# Antibody substitutions against a glutaredoxin family protein

The target was a glutaredoxin family protein from Cystobacterineae: MKVDIYSKPSCSLCDEAIDVVERVRARIPFELRIISILEDPAAMMAWRYDIPVVVMDGEPAFKHRVDEAAFEARLRRG

The starting antibody Fv, numbered sequentially along each chain: VH: QVQLVQSGAEVKKPGASVKVSCKASGYTFTSHYMHWVRQAPGQGLEWMGYINTKKGRTKYNEKFKGKATMTSDTSASTAYMELSSLRSDDTAVYYCARKDDYFDGYAYWGQGTTVTVSS VL: DIVMTQSPSTLSASVGDRVTITCKASQSVFIILAWYQQKPGKAPKLLISDVSKLQSGVPSRFSGSGSGTEFTLTISSLQPDDFATYFCQQEMGEPDTFGQGTKLEIK

All structures and binding outcomes here were computed, with no measurements behind them.

## 1. VH Tyr33His, VL Ile32Phe and VL Lys53Phe

With VH Tyr33His, VL Ile32Phe and VL Lys53Phe, binding was expected to fall below that of the reference, meaning the best design so far, here the starting Fv. Originally, VH Tyr33 packed against target Ser10 and Asp15 and hydrogen-bonded to the latter, VL Ile32 touched target Met44 and Arg48, and VL Lys53 lay against target Tyr49. The mutant could not be placed reliably, leaving its contacts unknown.

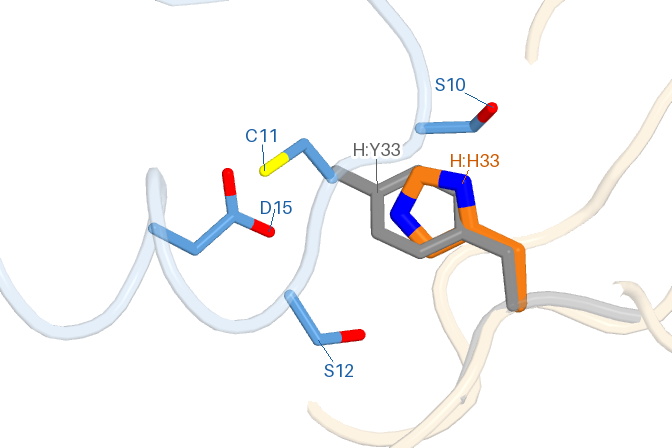
VH Tyr33His laid onto the reference pose, with the old side chain gray, the new one orange, and target Ser10, Cys11, Ser12 and Asp15 blue. Only one of the repeated predictions is pictured each time, with dashes for its possible hydrogen bonds; a bond that most other predictions lack is treated as absent in the text.

## 2. VH Ser31Asp, Lys99Trp and Phe103His

Bearing VH Ser31Asp, Lys99Trp and Phe103His, the antibody was predicted to bind far less strongly. VH Ser31 had made a backbone hydrogen bond to target Ser12, VH Lys99 had grazed target Ser10, and VH Phe103 had rested on target Tyr49. No dependable complex emerged, so the effects of added charge, added bulk and a more polar ring could not be separated.

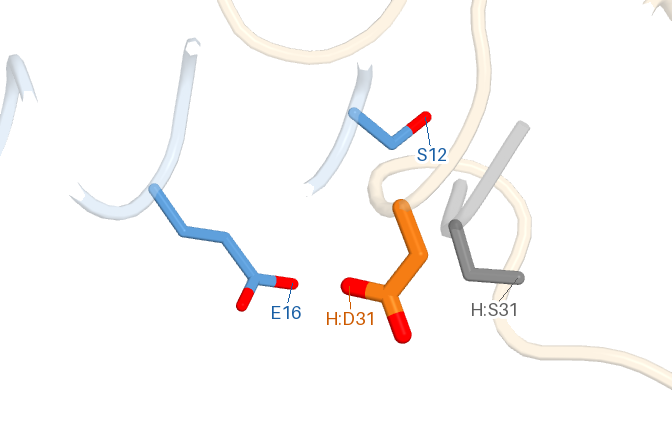
VH Ser31Asp with target Ser12 and Glu16.

## 3. VH Phe103Arg, VH Asp104Ser and VL Met92Phe

The mutant carrying VH Phe103Arg, VH Asp104Ser and VL Met92Phe roughly matched the reference in predicted binding and was not kept. VH Arg103 only brushed target Tyr49, and serine gave up the salt bridges from VH Asp104 to target Lys8 and Arg48. Possibly in compensation, VL Phe92 reached target Leu38 as well as Met44, and VH Tyr102 gained a hydrogen bond to target His64.

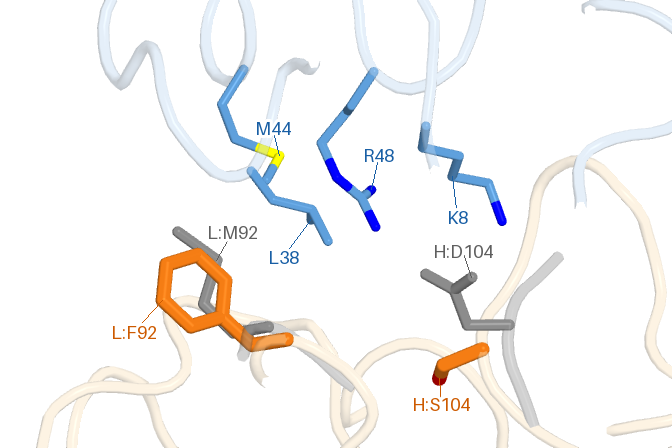
VL Met92Phe and VH Asp104Ser with target Lys8, Leu38, Met44 and Arg48.

## 4. VH Tyr33His, VH Phe103Glu and VL Ile32Phe

Where VH Tyr33His, VH Phe103Glu and VL Ile32Phe were made, computed affinity dropped sharply. The original side chains had met the target at Ser10 and Asp15, at Tyr49, and at Met44 and Arg48, respectively. With all these patches altered and no trustworthy pose, no single substitution could be blamed.

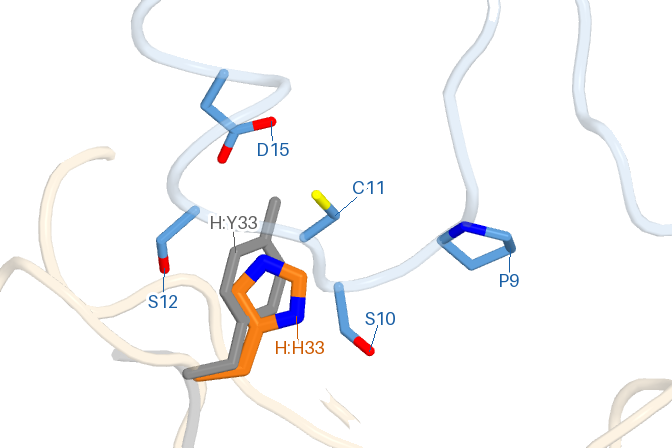
VH Tyr33His laid onto the reference pose, with target Pro9, Ser10, Cys11, Ser12 and Asp15.

## 5. VH Tyr50Arg, VH Tyr102Lys and VL Glu91Asp

Once VH Tyr50Arg, VH Tyr102Lys and VL Glu91Asp were introduced, binding was expected to decrease greatly. VH Tyr50 had packed against target Ser10 and VH Tyr102 against target Leu13, while VL Glu91 skimmed target Leu38. Trading aromatic rings for flexible, charged chains may have spoiled that packing, but the mutant's placement was too uncertain to tell.

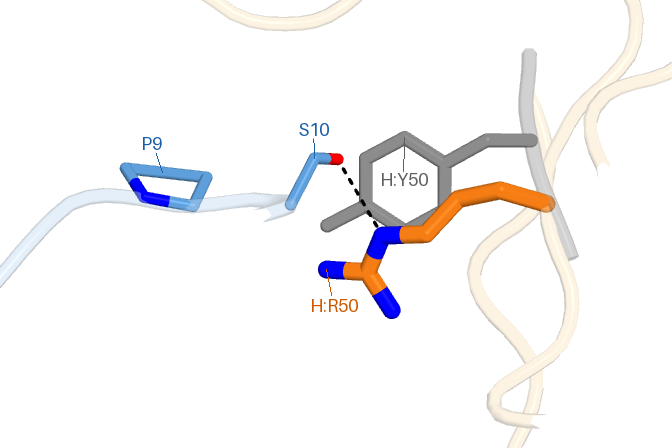
VH Tyr50Arg with target Pro9 and Ser10.

## 6. VL Ile32Val

Bearing VL Ile32Val, the antibody was predicted to bind with about the same strength, and isoleucine stayed. Valine is one carbon smaller but similarly branched and hydrophobic, and it preserved this CDR-L1 position's packing against target Met44 and Arg48.

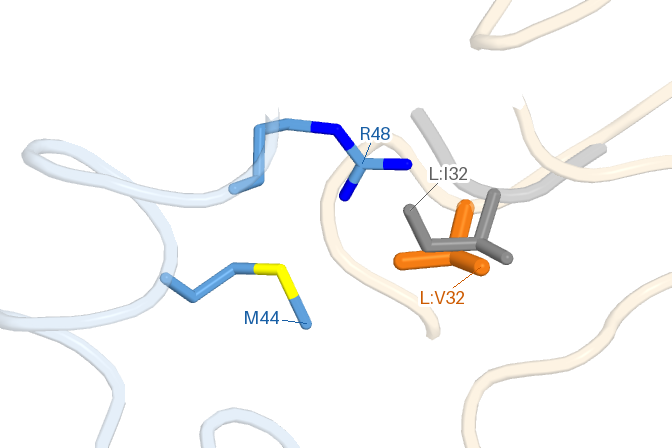
VL Ile32Val with target Met44 and Arg48.

## 7. VL Ile32Phe

Carrying VL Ile32Phe alone, the mutant fell far short of the reference in predicted binding. No reliable pose showed what became of the contacts with target Met44 and Arg48. Since valine was tolerated, the likeliest reading was that an aromatic ring needed more room than the site offered, which may also have hurt mutants 1 and 4.

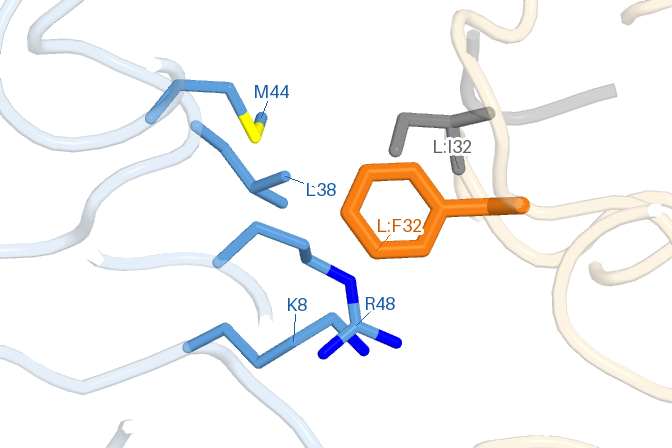
VL Ile32Phe with target Lys8, Leu38, Met44 and Arg48.

## 8. VH Tyr33Arg

Where VH Tyr33Arg was made, modelled affinity fell steeply. Arginine could in principle pair with target Asp15, yet no convincing complex formed. This CDR-H1 position seemed to need what tyrosine supplied: a broad ring against target Ser10 and Asp15, together with a hydroxyl for hydrogen bonding.

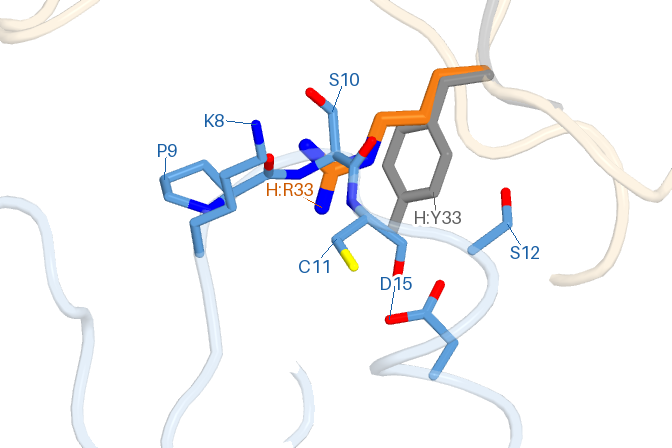
VH Tyr33Arg laid onto the reference pose, with target Lys8 through Ser12 and Asp15.

## 9. VH Tyr33Asn, VL Lys53Phe and VL Glu91Asp

With VH Tyr33Asn, VL Lys53Phe and VL Glu91Asp in place, binding was expected to be far weaker. Asparagine can hydrogen-bond, but may have been too short to replace tyrosine against target Ser10 and Asp15. That remained a guess, because the pose was unresolved and the VL residues beside target Tyr49 and Leu38 had changed too.

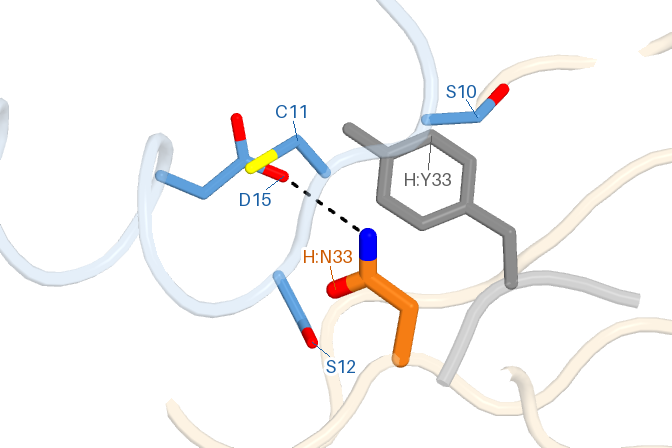
VH Tyr33Asn with target Ser10, Cys11, Ser12 and Asp15.

## 10. VH Phe103Pro

Bearing VH Phe103Pro, the antibody was predicted to bind far more strongly, and it became the reference. Proline packed against target Tyr49, as phenylalanine had. The gains came nearby in CDR-H3, where VH Asp101 now made a backbone hydrogen bond to target Lys8, packed against target Cys11 and hydrogen-bonded to the backbone of target Ser12. Proline restricts the backbone, so it plausibly favored a loop shape that presented VH Asp101 to the target.

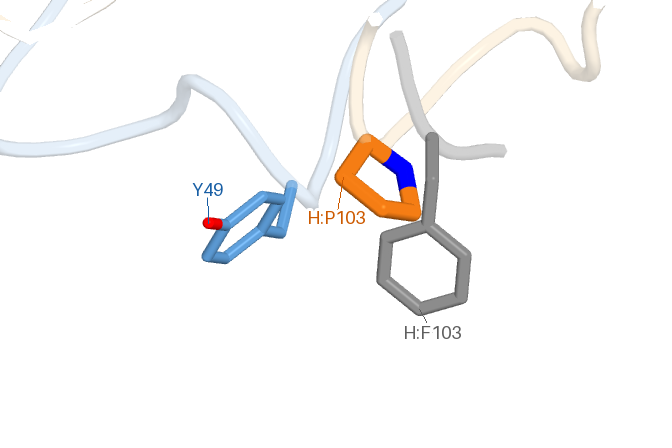
VH Phe103Pro with target Tyr49.

## 11. VH Pro103Arg

The mutant carrying VH Pro103Arg greatly underperformed the new reference in predicted binding. Arginine found no lasting partner, and VH Asp101 lost its contacts with target Lys8, Cys11 and Ser12. New packing between VH Tyr102 and target His64 apparently could not compensate. This supported the idea that proline acted through loop shape.

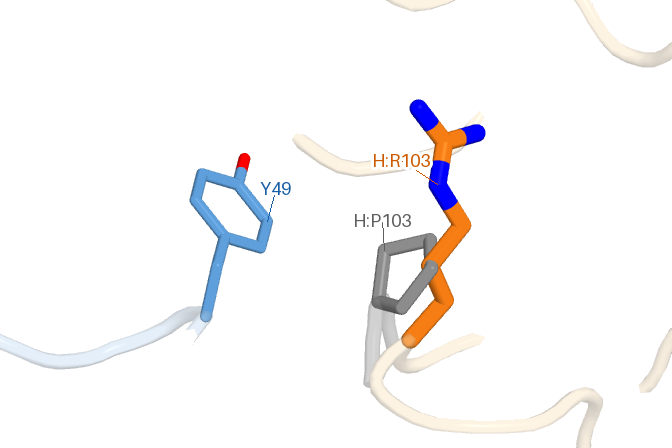
VH Pro103Arg with target Tyr49.

## 12. VH Lys55Arg

Where VH Lys55Arg was made, computed affinity was essentially preserved, and the reference stood. Either residue formed a salt bridge from CDR-H2 to target Asp19, suggesting that positive charge mattered more than the group carrying it.

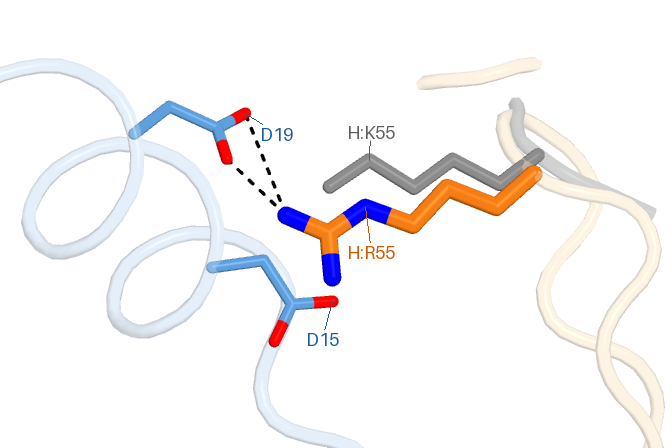
VH Lys55Arg with target Asp15 and Asp19.

## 13. VL Asp96Tyr

Once VL Asp96Tyr was added, binding was expected to increase, and it joined VH Pro103 in the reference. The CDR-L3 aspartate had made no stable target contact, and tyrosine only grazed target Pro9 and Ser10. However, VH Tyr33 gained packing against target Cys11 and a backbone hydrogen bond to target Ser12, while VH His35 hydrogen-bonded to target Ser10. The larger, neutral side chain may have helped settle these VH residues against the target.

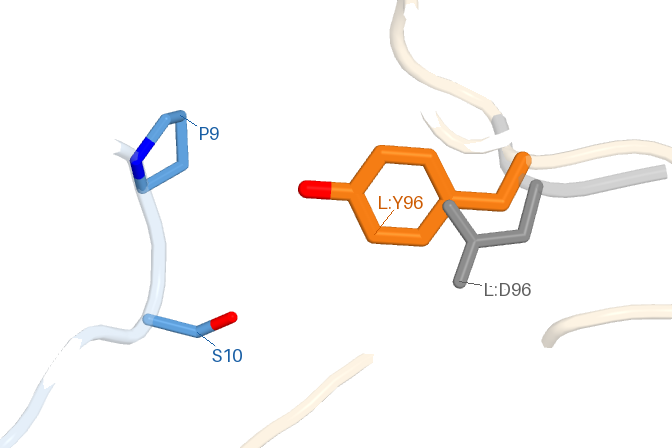
VL Asp96Tyr with target Pro9 and Ser10.

## 14. VH Lys55Arg, VH Pro103Arg and VL Ile32Val

Bearing VH Lys55Arg, VH Pro103Arg and VL Ile32Val, the antibody was predicted to bind much more weakly. The substituted positions kept, respectively, their salt bridge to target Asp19, light touch on target Tyr49 and packing against target Met44. Elsewhere, hydrogen bonds vanished from VH Tyr33, His35 and Asp101 to target Ser12, Ser10 and Lys8. Earlier single mutants made the loss of proline the main suspect.

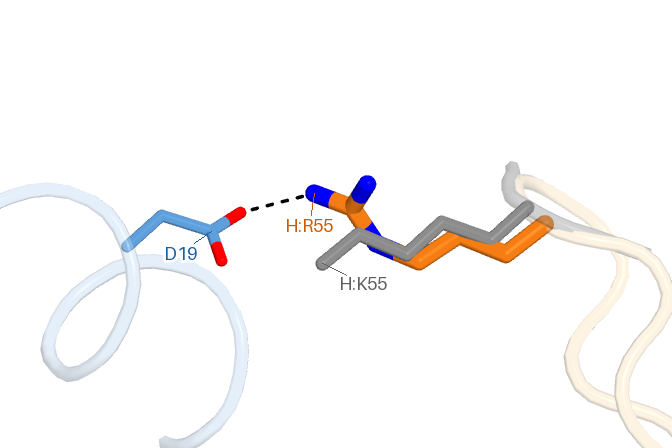
VH Lys55Arg with target Asp19.

## 15. VH Lys55Arg

Carrying VH Lys55Arg, now alongside VL Tyr96, the mutant about equalled the reference in predicted binding and was not adopted. The salt bridge to target Asp19 persisted. VH Tyr33 lost its backbone hydrogen bond to target Ser12, apparently at little cost.

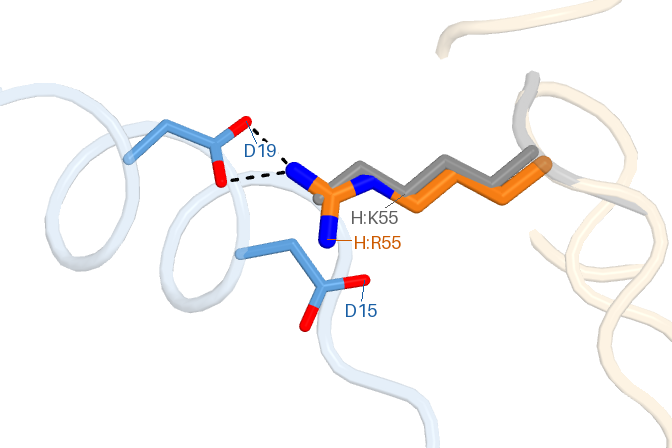
VH Lys55Arg with target Asp15 and Asp19.

## 16. VH Pro103Arg

Where VH Pro103Arg alone was made in this reference, modelled affinity again plunged. Proline had only skimmed target Tyr49, and arginine held no consistent contact. VH Tyr33 lost its packing against target Cys11 and Ser12 and its backbone hydrogen bond to the latter, so the damage seemed to spread beyond CDR-H3.

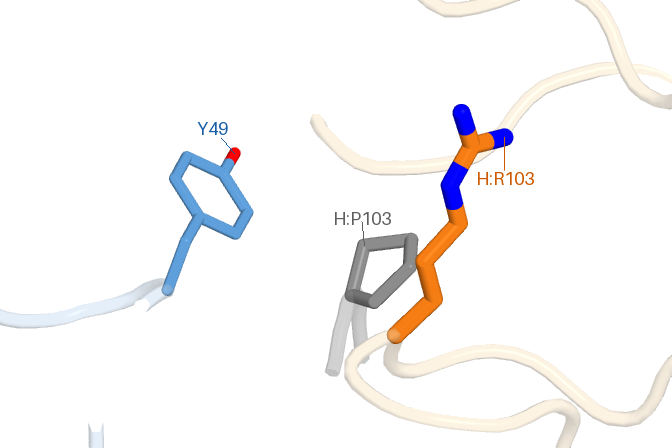
VH Pro103Arg with target Tyr49.

## 17. VH Ala107Asp, VL Ile31Leu and VL Met92Phe

With VH Ala107Asp, VL Ile31Leu and VL Met92Phe, binding was expected to decline steeply. Neither residue at VH position 107 steadily engaged the target, VL Leu31 still lay against target Arg48, and VL Phe92 touched target Met44 in addition to Leu38. Meanwhile, VL Phe30 lost its packing against target Met45, and VH Lys99 came close to the similarly charged target Lys8. Either shift could have hurt, but the contacts did not clearly explain so large a drop.

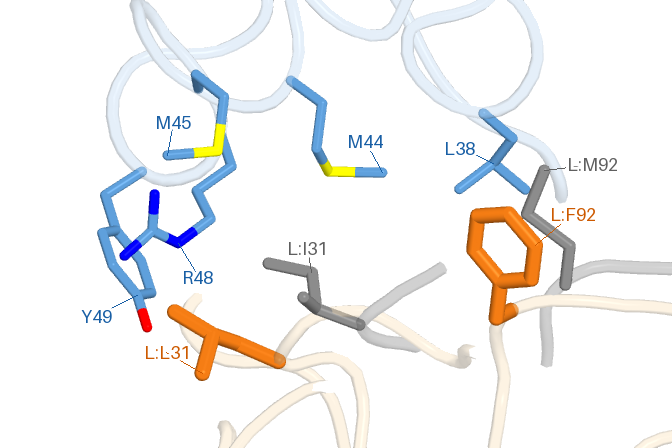
VL Met92Phe and Ile31Leu with target Leu38, Met44, Met45, Arg48 and Tyr49.

## 18. VH Lys55Arg, Pro103Arg and Ala107Asp

Bearing VH Lys55Arg, Pro103Arg and Ala107Asp, the antibody was predicted to bind more strongly, and all three were kept. VH Arg55 packed against target Asp15 and formed salt bridges with target Glu16 as well as Asp19. VH Lys54 also paired with target Glu16, and VH Tyr102 hydrogen-bonded to the backbone of target Ile51. In exchange, target Lys8 lost its salt bridge with VH Asp104 and sat near VH Lys99, VH Tyr33 lost its backbone bond to target Ser12, and VL Ile31 stopped packing against target Arg48.

VH Arg103 merely brushed target Tyr49 and VH Asp107 had no steady target partner, so their contacts did not explain why proline had become dispensable. Perhaps the opposite charges stabilized CDR-H3 together, but that pair was never tested alone, and the gain belonged to the whole combination.

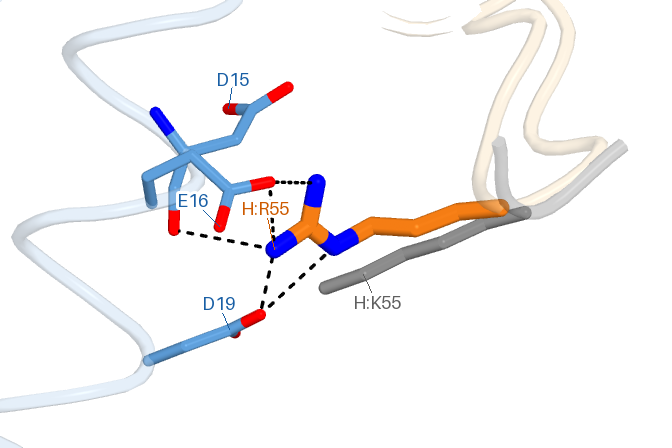
VH Lys55Arg with target Asp15, Glu16 and Asp19.

## What this target wants from a binder

Mutant 18 was the best overall, with far better predicted binding than the start. It carried VH Lys55Arg, Phe103Arg and Ala107Asp, plus VL Asp96Tyr: VH: QVQLVQSGAEVKKPGASVKVSCKASGYTFTSHYMHWVRQAPGQGLEWMGYINTKRGRTKYNEKFKGKATMTSDTSASTAYMELSSLRSDDTAVYYCARKDDYRDGYDYWGQGTTVTVSS VL: DIVMTQSPSTLSASVGDRVTITCKASQSVFIILAWYQQKPGKAPKLLISDVSKLQSGVPSRFSGSGSGTEFTLTISSLQPDDFATYFCQQEMGEPYTFGQGTKLEIK

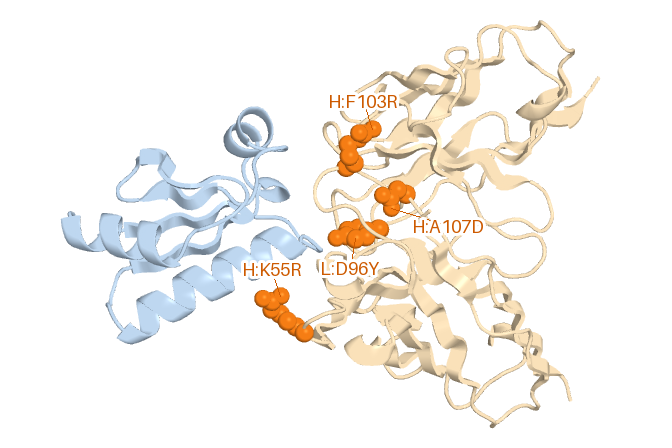
The final complex, with the target pale blue, the antibody pale orange and side chains that differ from the start as orange spheres.

The predictions favored aromatic packing and hydrogen bonds along the target stretch from Lys8 to Asp15. Tyrosines at VH 33, 50 and 102 supplied packing, supported by VL Tyr96, while VH Ser31, His35, Asn52 and Asp101 made hydrogen bonds. Positive side chains at VH 54 and 55 suited the acidic helix bearing target Glu16 and Asp19.

Target Arg48 was met by acidic VH Asp104 and VL Asp50, and target Tyr49 by VL Asp50 and Lys53. The hydrophobic patch around target Leu38, Met44 and Met45 took VL Phe30, VL Met92 and a compact, branched residue at VL 32.

The predictions argued against replacing VH Tyr33 or putting a bulky ring at VL 32. At VH 103, they favored proline as a single substitution, and exchanging it for arginine paid off only alongside VH Arg55 and Asp107, so those residues are best treated as a set.